The binder covers an exposed β-sheet face of a DUF4286 domain-containing protein from Cytophagales. A binder helix lies across the sheet, while a binder strand pairs with its edge. All structures and binding effects described here are computed, and none is an experimental observation.

The target sequence is: MILYNVTVAIEKTVEEDWKVWMRDIHIPEVMATGAFVEHKFFRVMKEEEESSSYSIQYFAENHSKLQTYLGQHAPGLQQKAGDAFPGKFAAFRTLLQEVE

The starting design, a 94-residue minibinder, is: GNVDENEEADLSLSIKIYDKDGNLVFAKVIKVPGAKKAKTLDVELDVGGGITKVRVIPGSPNEAPIRQKKPVKEAVLEAFVDRLKDHLKAVLTN

The two are predicted to dock like this:
Amino acid sequence: MILYNVTVAIEKTVEEDWKVWMRDIHIPEVMATGAFVEHKFFRVMKEEEESSSYSIQYFAENHSKLQTYLGQHAPGLQQKAGDAFPGKFAAFRTLLQEVE
Amino acid sequence: GNVDENEEADLSLSIKIYDKDGNLVFAKVIKVPGAKKAKTLDVELDVGGGITKVRVIPGSPNEAPIRQKKPVKEAVLEAFVDRLKDHLKAVLTN
């Protein structure tokens, strides 16, 4: 199993709208690509005055499914996020491989 | 600080954040005690939102003063760097 983890820091002023958009639109669109079999959506438990941080975890069965997502779907979906919340967040994405 | 043989060398990492035009907009040095020296991470970091590229490099290279307007609030960049620091500590100290 490969974990594709997205860590987001977002302005508190748009956080509630962003969470609704994530739950109702963005995460469903990512899952609908067929690349991932599971997802989890966490808020980082650290209080900050002007921002909140989140982890969105997507689980792919293998590298081939993940690479298809990254090549064919990720750019368009990432552009939609930037267009929906311009200048409001910063994110990084990391890959972790399940240790058997 | 601590100088016994069990202390690993501190790893200083420079986190450098760039805008879509390739300008440096934020930089911070973090320390990761006990971390093993890793391959350069800047080619593996996939970033988004108001930022386009992040380099993580060993050491504390000198940089010119940053004069670029930040593409997101500084508080968001600080939180982003703190999250990246937490992640790097977890990955590099295992």

Each trial makes one or more swaps in the incumbent, the best design so far, and is judged against it.

The first trial combines A75Y and D82W in the binder helix, where A75 rests on target E50 and D82 lies near the like charge of target E48. The model says the pair greatly weakens the interface. No reliable pose emerges; the two large rings may crowd the helix off the sheet, but their effects cannot be separated.

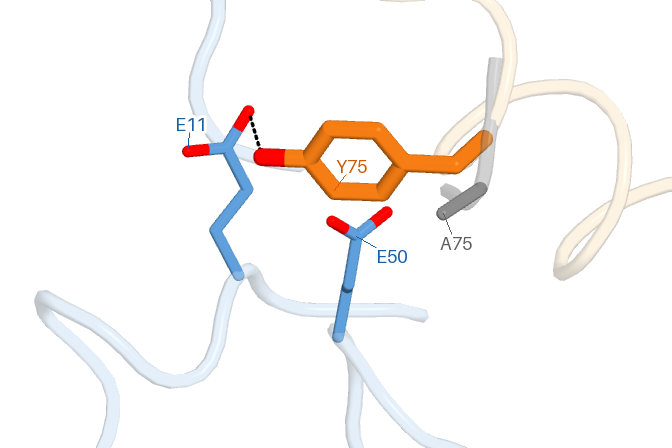
A75Y is shown near target E11 and E50, with the old side chain gray, the new one orange and target residues blue. In every panel, a dashed line is a polar contact in that particular model; only those that persist from model to model count as bonds in the text.

F80W enlarges a helix residue that lies against target A90, A91 and F92. Introducing it sharply lowers predicted affinity. The tryptophan keeps those neighbors and adds a hydrogen bond to the backbone of target A91, so the contacts do not explain the loss. The larger ring may strain the fit.

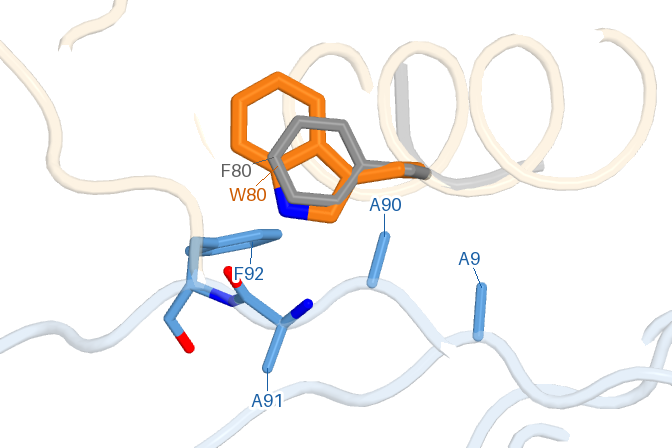
F80W is shown with target A9, A90, A91 and F92.

The next trial pairs V47E on the binder's edge strand with L84S on the helix. Both original residues touch target F92, and the V47 backbone also hydrogen-bonds to target R93. Binding is expected to fall far below the incumbent's. The variant cannot be placed with confidence, plausibly because two polar side chains make a poor cover for an aromatic ring.

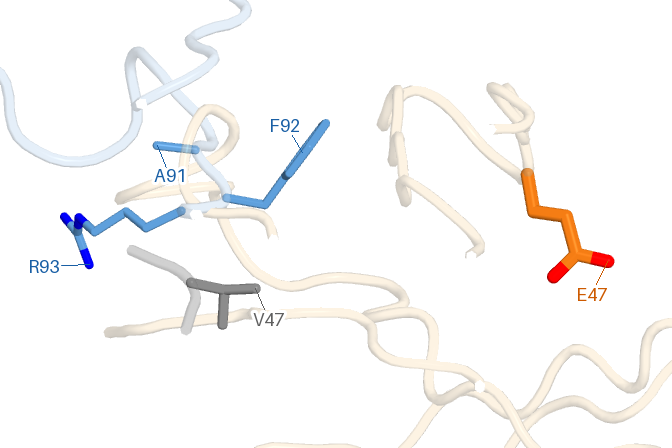
V47E is laid onto the earlier pose beside target A91, F92 and R93.

G49Q and R83N come together. Loop residue G49 grazes target F89 and A90. Helix residue R83 contacts target T7, V44 and F92, hydrogen-bonds to target S53, and forms a salt bridge with target E48 while lying near the positive target K46. The binder ends up with better predicted binding, and both swaps are carried forward. Q49 makes no lasting contact, whereas N83 touches target T7 and F92 and hydrogen-bonds to target K46 and S53. Binder D86 gains a salt bridge to that lysine, and binder V47 reaches target A90. Relief of charge repulsion is a likely contributor, although neither swap is tested alone.

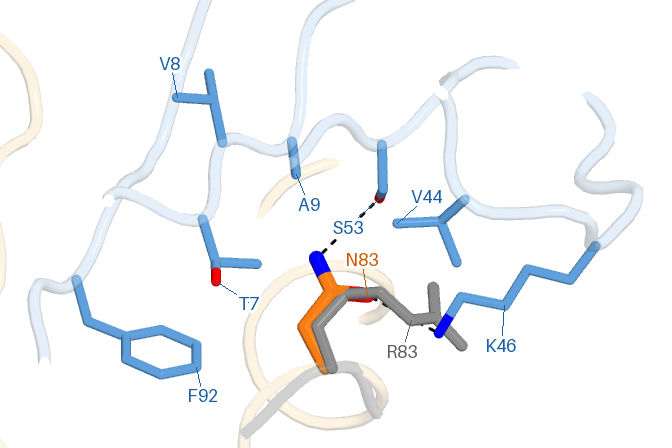
R83N is shown with target T7, V44, K46, S53 and F92.

H87N alters a helix residue that spans target F92 and T94. In the model, this variant seems to bind less strongly than the incumbent. The asparagine retains target F92 but loses T94, and a new contact between binder D46 and target A91 does not compensate. The histidine ring probably supplies the reach to cover both.

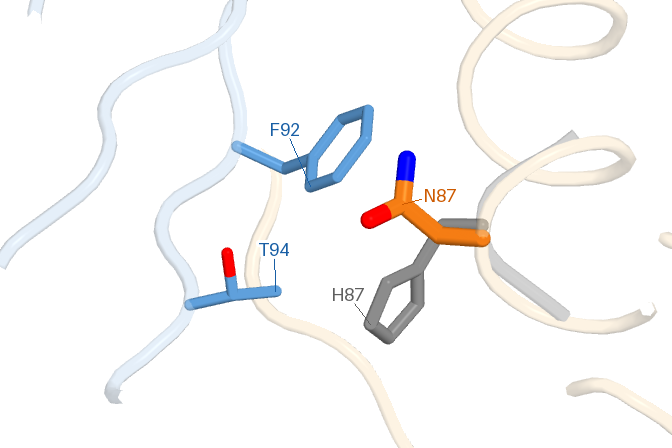
H87N is shown with target F92 and T94.

D82M removes a helix charge that now pairs with target K46 while remaining near target E48. Benchmarked against the incumbent, the variant ranks about equally for predicted binding and is not kept. Methionine only brushes those residues; binder N83 also loses its bond to target K46, and binder F80 its contact with target A90. The lost attraction and the relieved repulsion may roughly cancel.

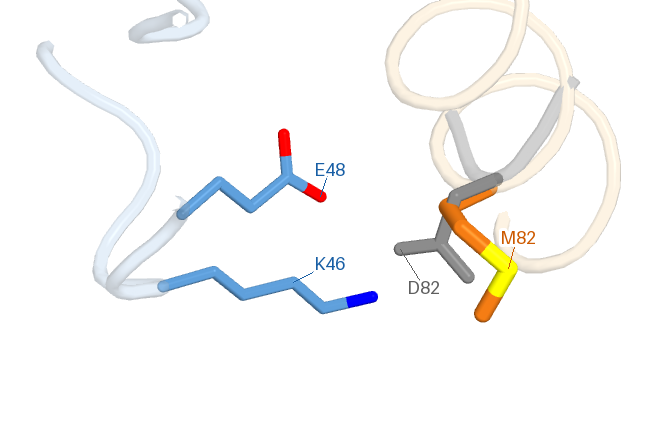
D82M is shown with target K46 and E48.

A75G deletes the methyl group that meets target E50. According to the model, the interface becomes much weaker. The glycine backbone hydrogen-bonds to target E50 and binder K73 gains a salt bridge to target E11, but binder V76 loses target A90. Glycine's flexibility may destabilize the helix by more than the polar contacts repay.

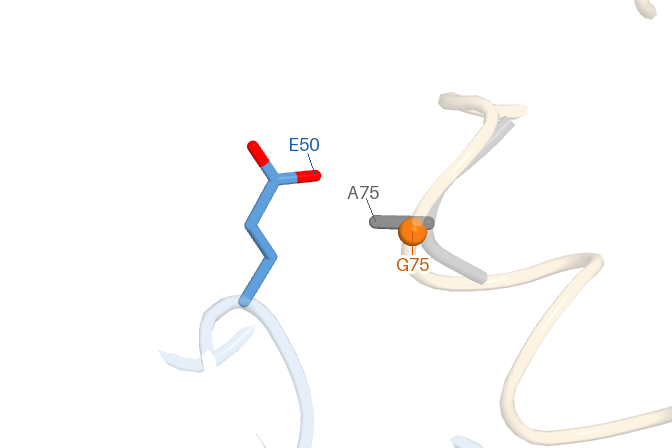
A75G is shown with target E50.

L84K and H87G change two helix residues that lie on target F92, with H87 also reaching target T94. Introducing them lowers computed affinity severely, and no dependable pose is found. Together they probably dismantle the cover over target F92, placing a charge beside it and removing a ring.

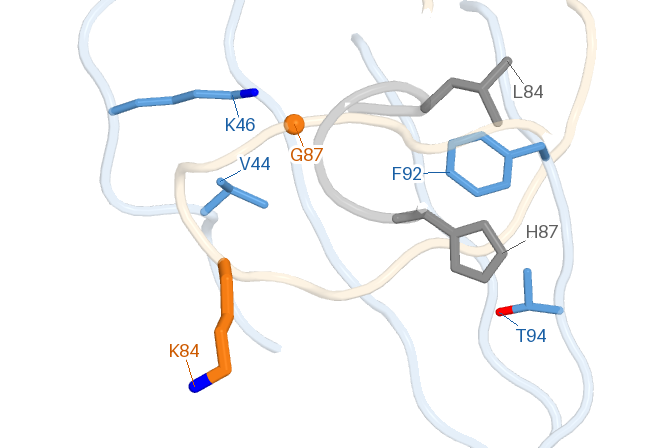
H87G and L84K are laid onto the earlier pose near target V44, K46, F92 and T94.

F80A truncates the binder side chain that covers target A90, A91 and F92. Binding is expected to decrease relative to the incumbent. Alanine only skims target A9, A90 and F92, although binder L45 gains target A91. Taken with the tryptophan result, this suggests a space sized for phenylalanine, where overfilling costs more than underfilling.

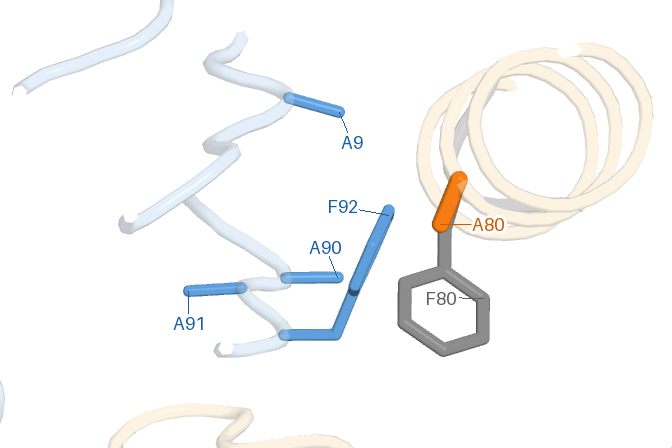
F80A is shown with target A9, A90, A91 and F92.

L45W and I51T fall on neighboring binder strands, where L45 sits against target A90 and I51 lightly touches target Q78 and R93. The binder ends up with far worse modelled binding. W45 merely grazes target A90 and A91, T51 grazes target Q78, and binder V76 loses target A90. An ill-fitting ring or poorer packing within the binder could be responsible.

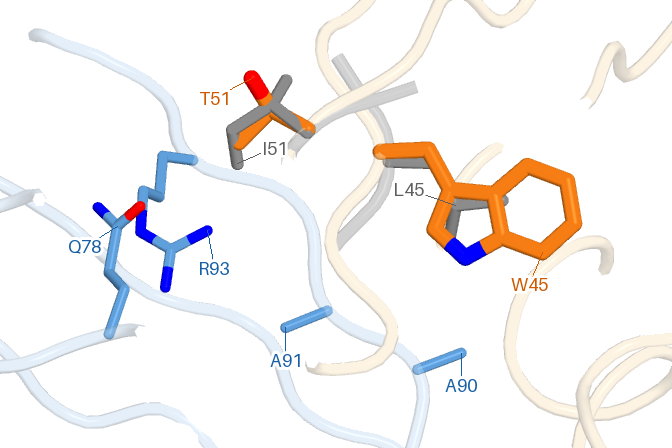
L45W and I51T are shown with target Q78, A90, A91 and R93.

G48L adds a side chain to a binder loop in glancing contact with target Q79, G82 and F89. The prediction is that it binds much less strongly than the incumbent. Leucine finds no stable partner, and binder L45, V47 and V76 all lose target A90. Glycine may permit a turn that keeps the adjoining strand seated.

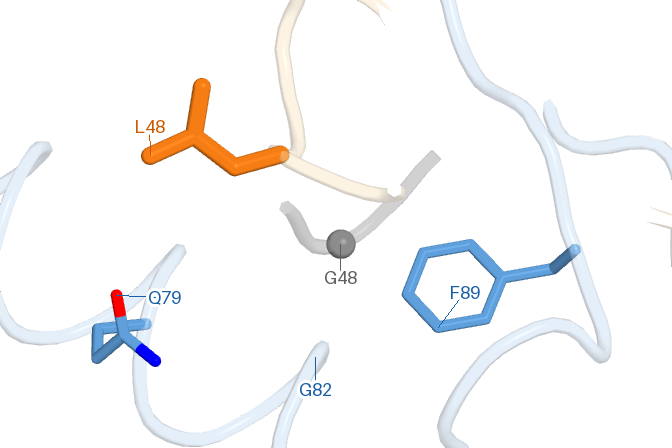
G48L is shown with target Q79, G82 and F89.

D46E is tried with A79K. On the binder strand, D46 forms a salt bridge with target R93, and its backbone now pairs with target A91, having started out paired with R93. On the helix, A79 is just within reach of target A9, E48, S51 and S53. Against the incumbent, the variant ranks far lower for predicted binding and yields no trustworthy pose. The longer acid might disturb the strand pairing, or the lysine might not fit beneath the helix.

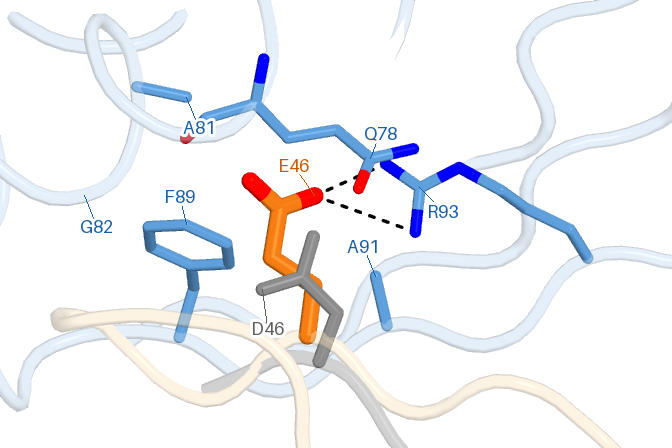
D46E is shown with target Q78, F89, A91 and R93.

K73R accompanies a repeat of F80A. Binder loop residue K73 leans on target E11, and binder F80 covers target A90, A91 and F92. The model says the combination greatly weakens the interface. R73 keeps target E11 and adds a salt bridge to target E50, while A80 again makes only faint contact. Since F80A alone costs less, the arginine appears to add a penalty in this setting, which its contacts do not explain.

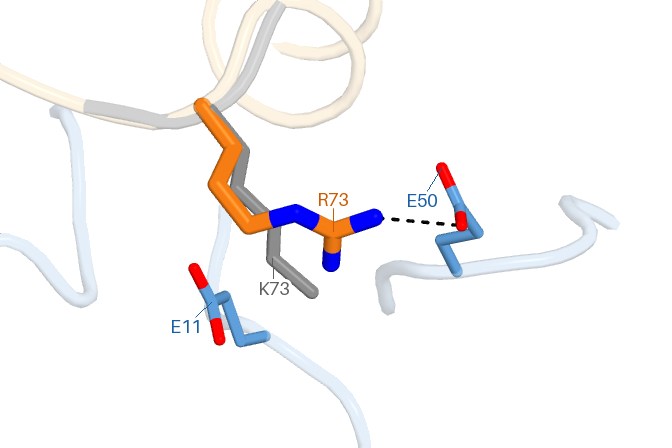
K73R is shown with target E11 and E50.

E8V and T52V change a binder loop and a binder strand at positions with no persistent target contact. Introducing them raises predicted affinity, and both enter the incumbent. Neither valine engages the target. Binder L45 and D46 gain packing against target A91, while binder D46, V47 and V76 lose packing against target R93, A90 and E11, respectively. These exchanges offer no clear explanation, though valine's preference for strands could help at position 52.

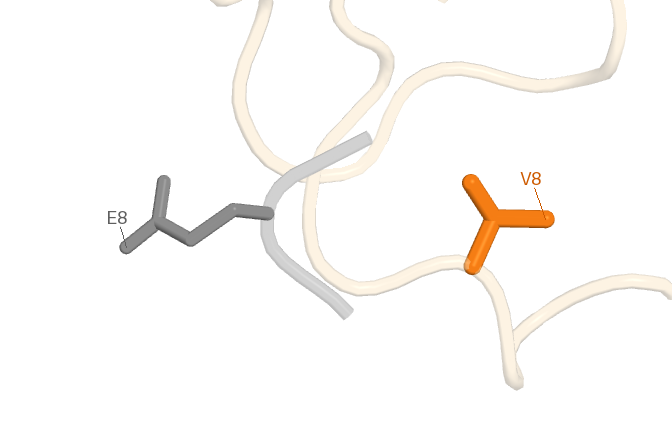
E8V is shown with the old binder laid onto the new pose and no target residue close enough to draw.

P65T lies in another binder strand, also without a steady target partner. Binding is expected to increase greatly, and the swap is kept. The threonine stays out of the interface, but binder L41 now meets target T94, and binder V43 meets target F92 and T94. Binder L45 loses target A90 and A91, and binder V76 loses target A90. Replacing proline restores a backbone hydrogen-bond donor, which may regularize the binder's sheet and reseat its edge.

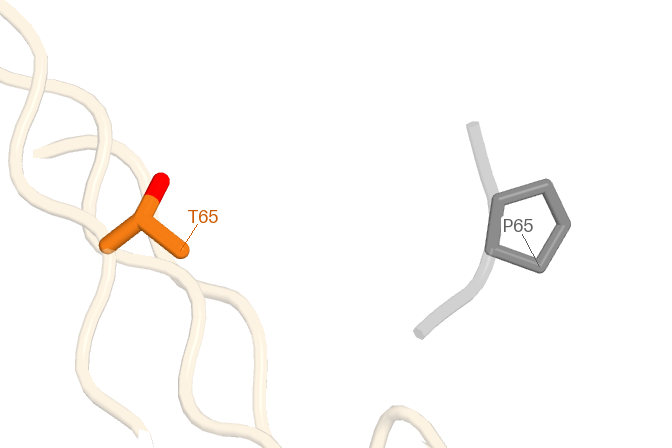
P65T is shown with the old binder laid onto the new pose and no target residue close enough to draw.

A79N and N83Q lengthen two helix side chains. A79 brushes target A9, E48, S51 and S53, while N83 touches target T7 and hydrogen-bonds to target K46 and S53. The binder is predicted to bind about as well as before, so the incumbent stands. N79 meets target A9 and hydrogen-bonds to target S51 and S53. Q83 rests on target S53 and F92 without the former hydrogen bonds, and binder D86 loses its salt bridge to target K46. Gains and losses appear to balance.

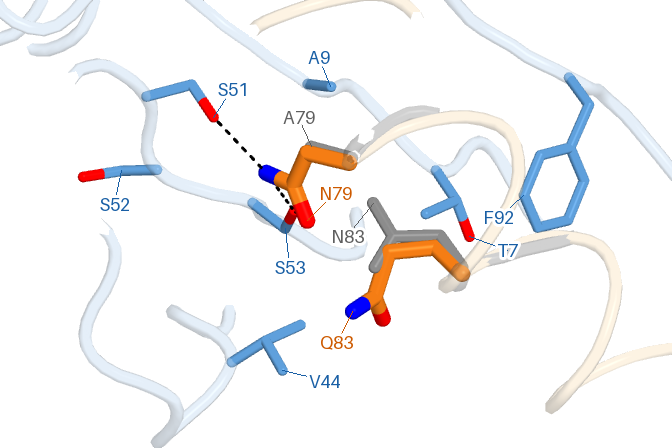
N83Q and A79N are shown with target T7, A9, S51, S53 and F92.

The best design overall carries E8V, G49Q, T52V, P65T and R83N, and its predicted binding is far better than that of the start, with a confidently modelled interface.

Its sequence is: GNVDENEVADLSLSIKIYDKDGNLVFAKVIKVPGAKKAKTLDVELDVGQGIVKVRVIPGSPNEATIRQKKPVKEAVLEAFVDNLKDHLKAVLTN

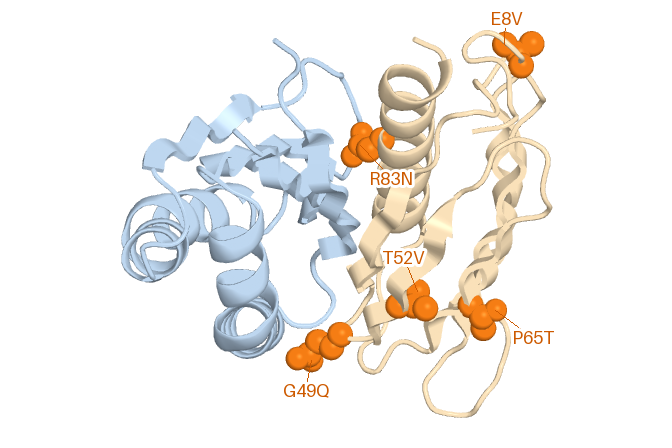
The final complex is shown with the target pale blue, the binder pale orange and side chains that differ from the start as orange spheres.

For this target, the predictions favor a closely fitted, mostly nonpolar cover over the strand from F89 to L96. The binder helix supplies V76, a phenylalanine at 80, leucine at 84, histidine at 87 and V91, joined by L41, V43 and V47 from the edge strand. On that strand, acidic E44 and D46 pair with the target backbone and form salt bridges to target R93. Near target K46 and S53, the favored arrangement is a neutral amide at binder position 83 with an acid at 86, while position 82 tolerates methionine.

The predictions also favor keeping glycine at binder position 48 and alanine at 75, and using strand-forming residues away from the interface, most clearly threonine in place of proline at 65. They argue against resizing binder F80 or shortening H87 and, on the evidence of paired swaps only, against charged or small polar replacements for the binder's aliphatic residues around target F92.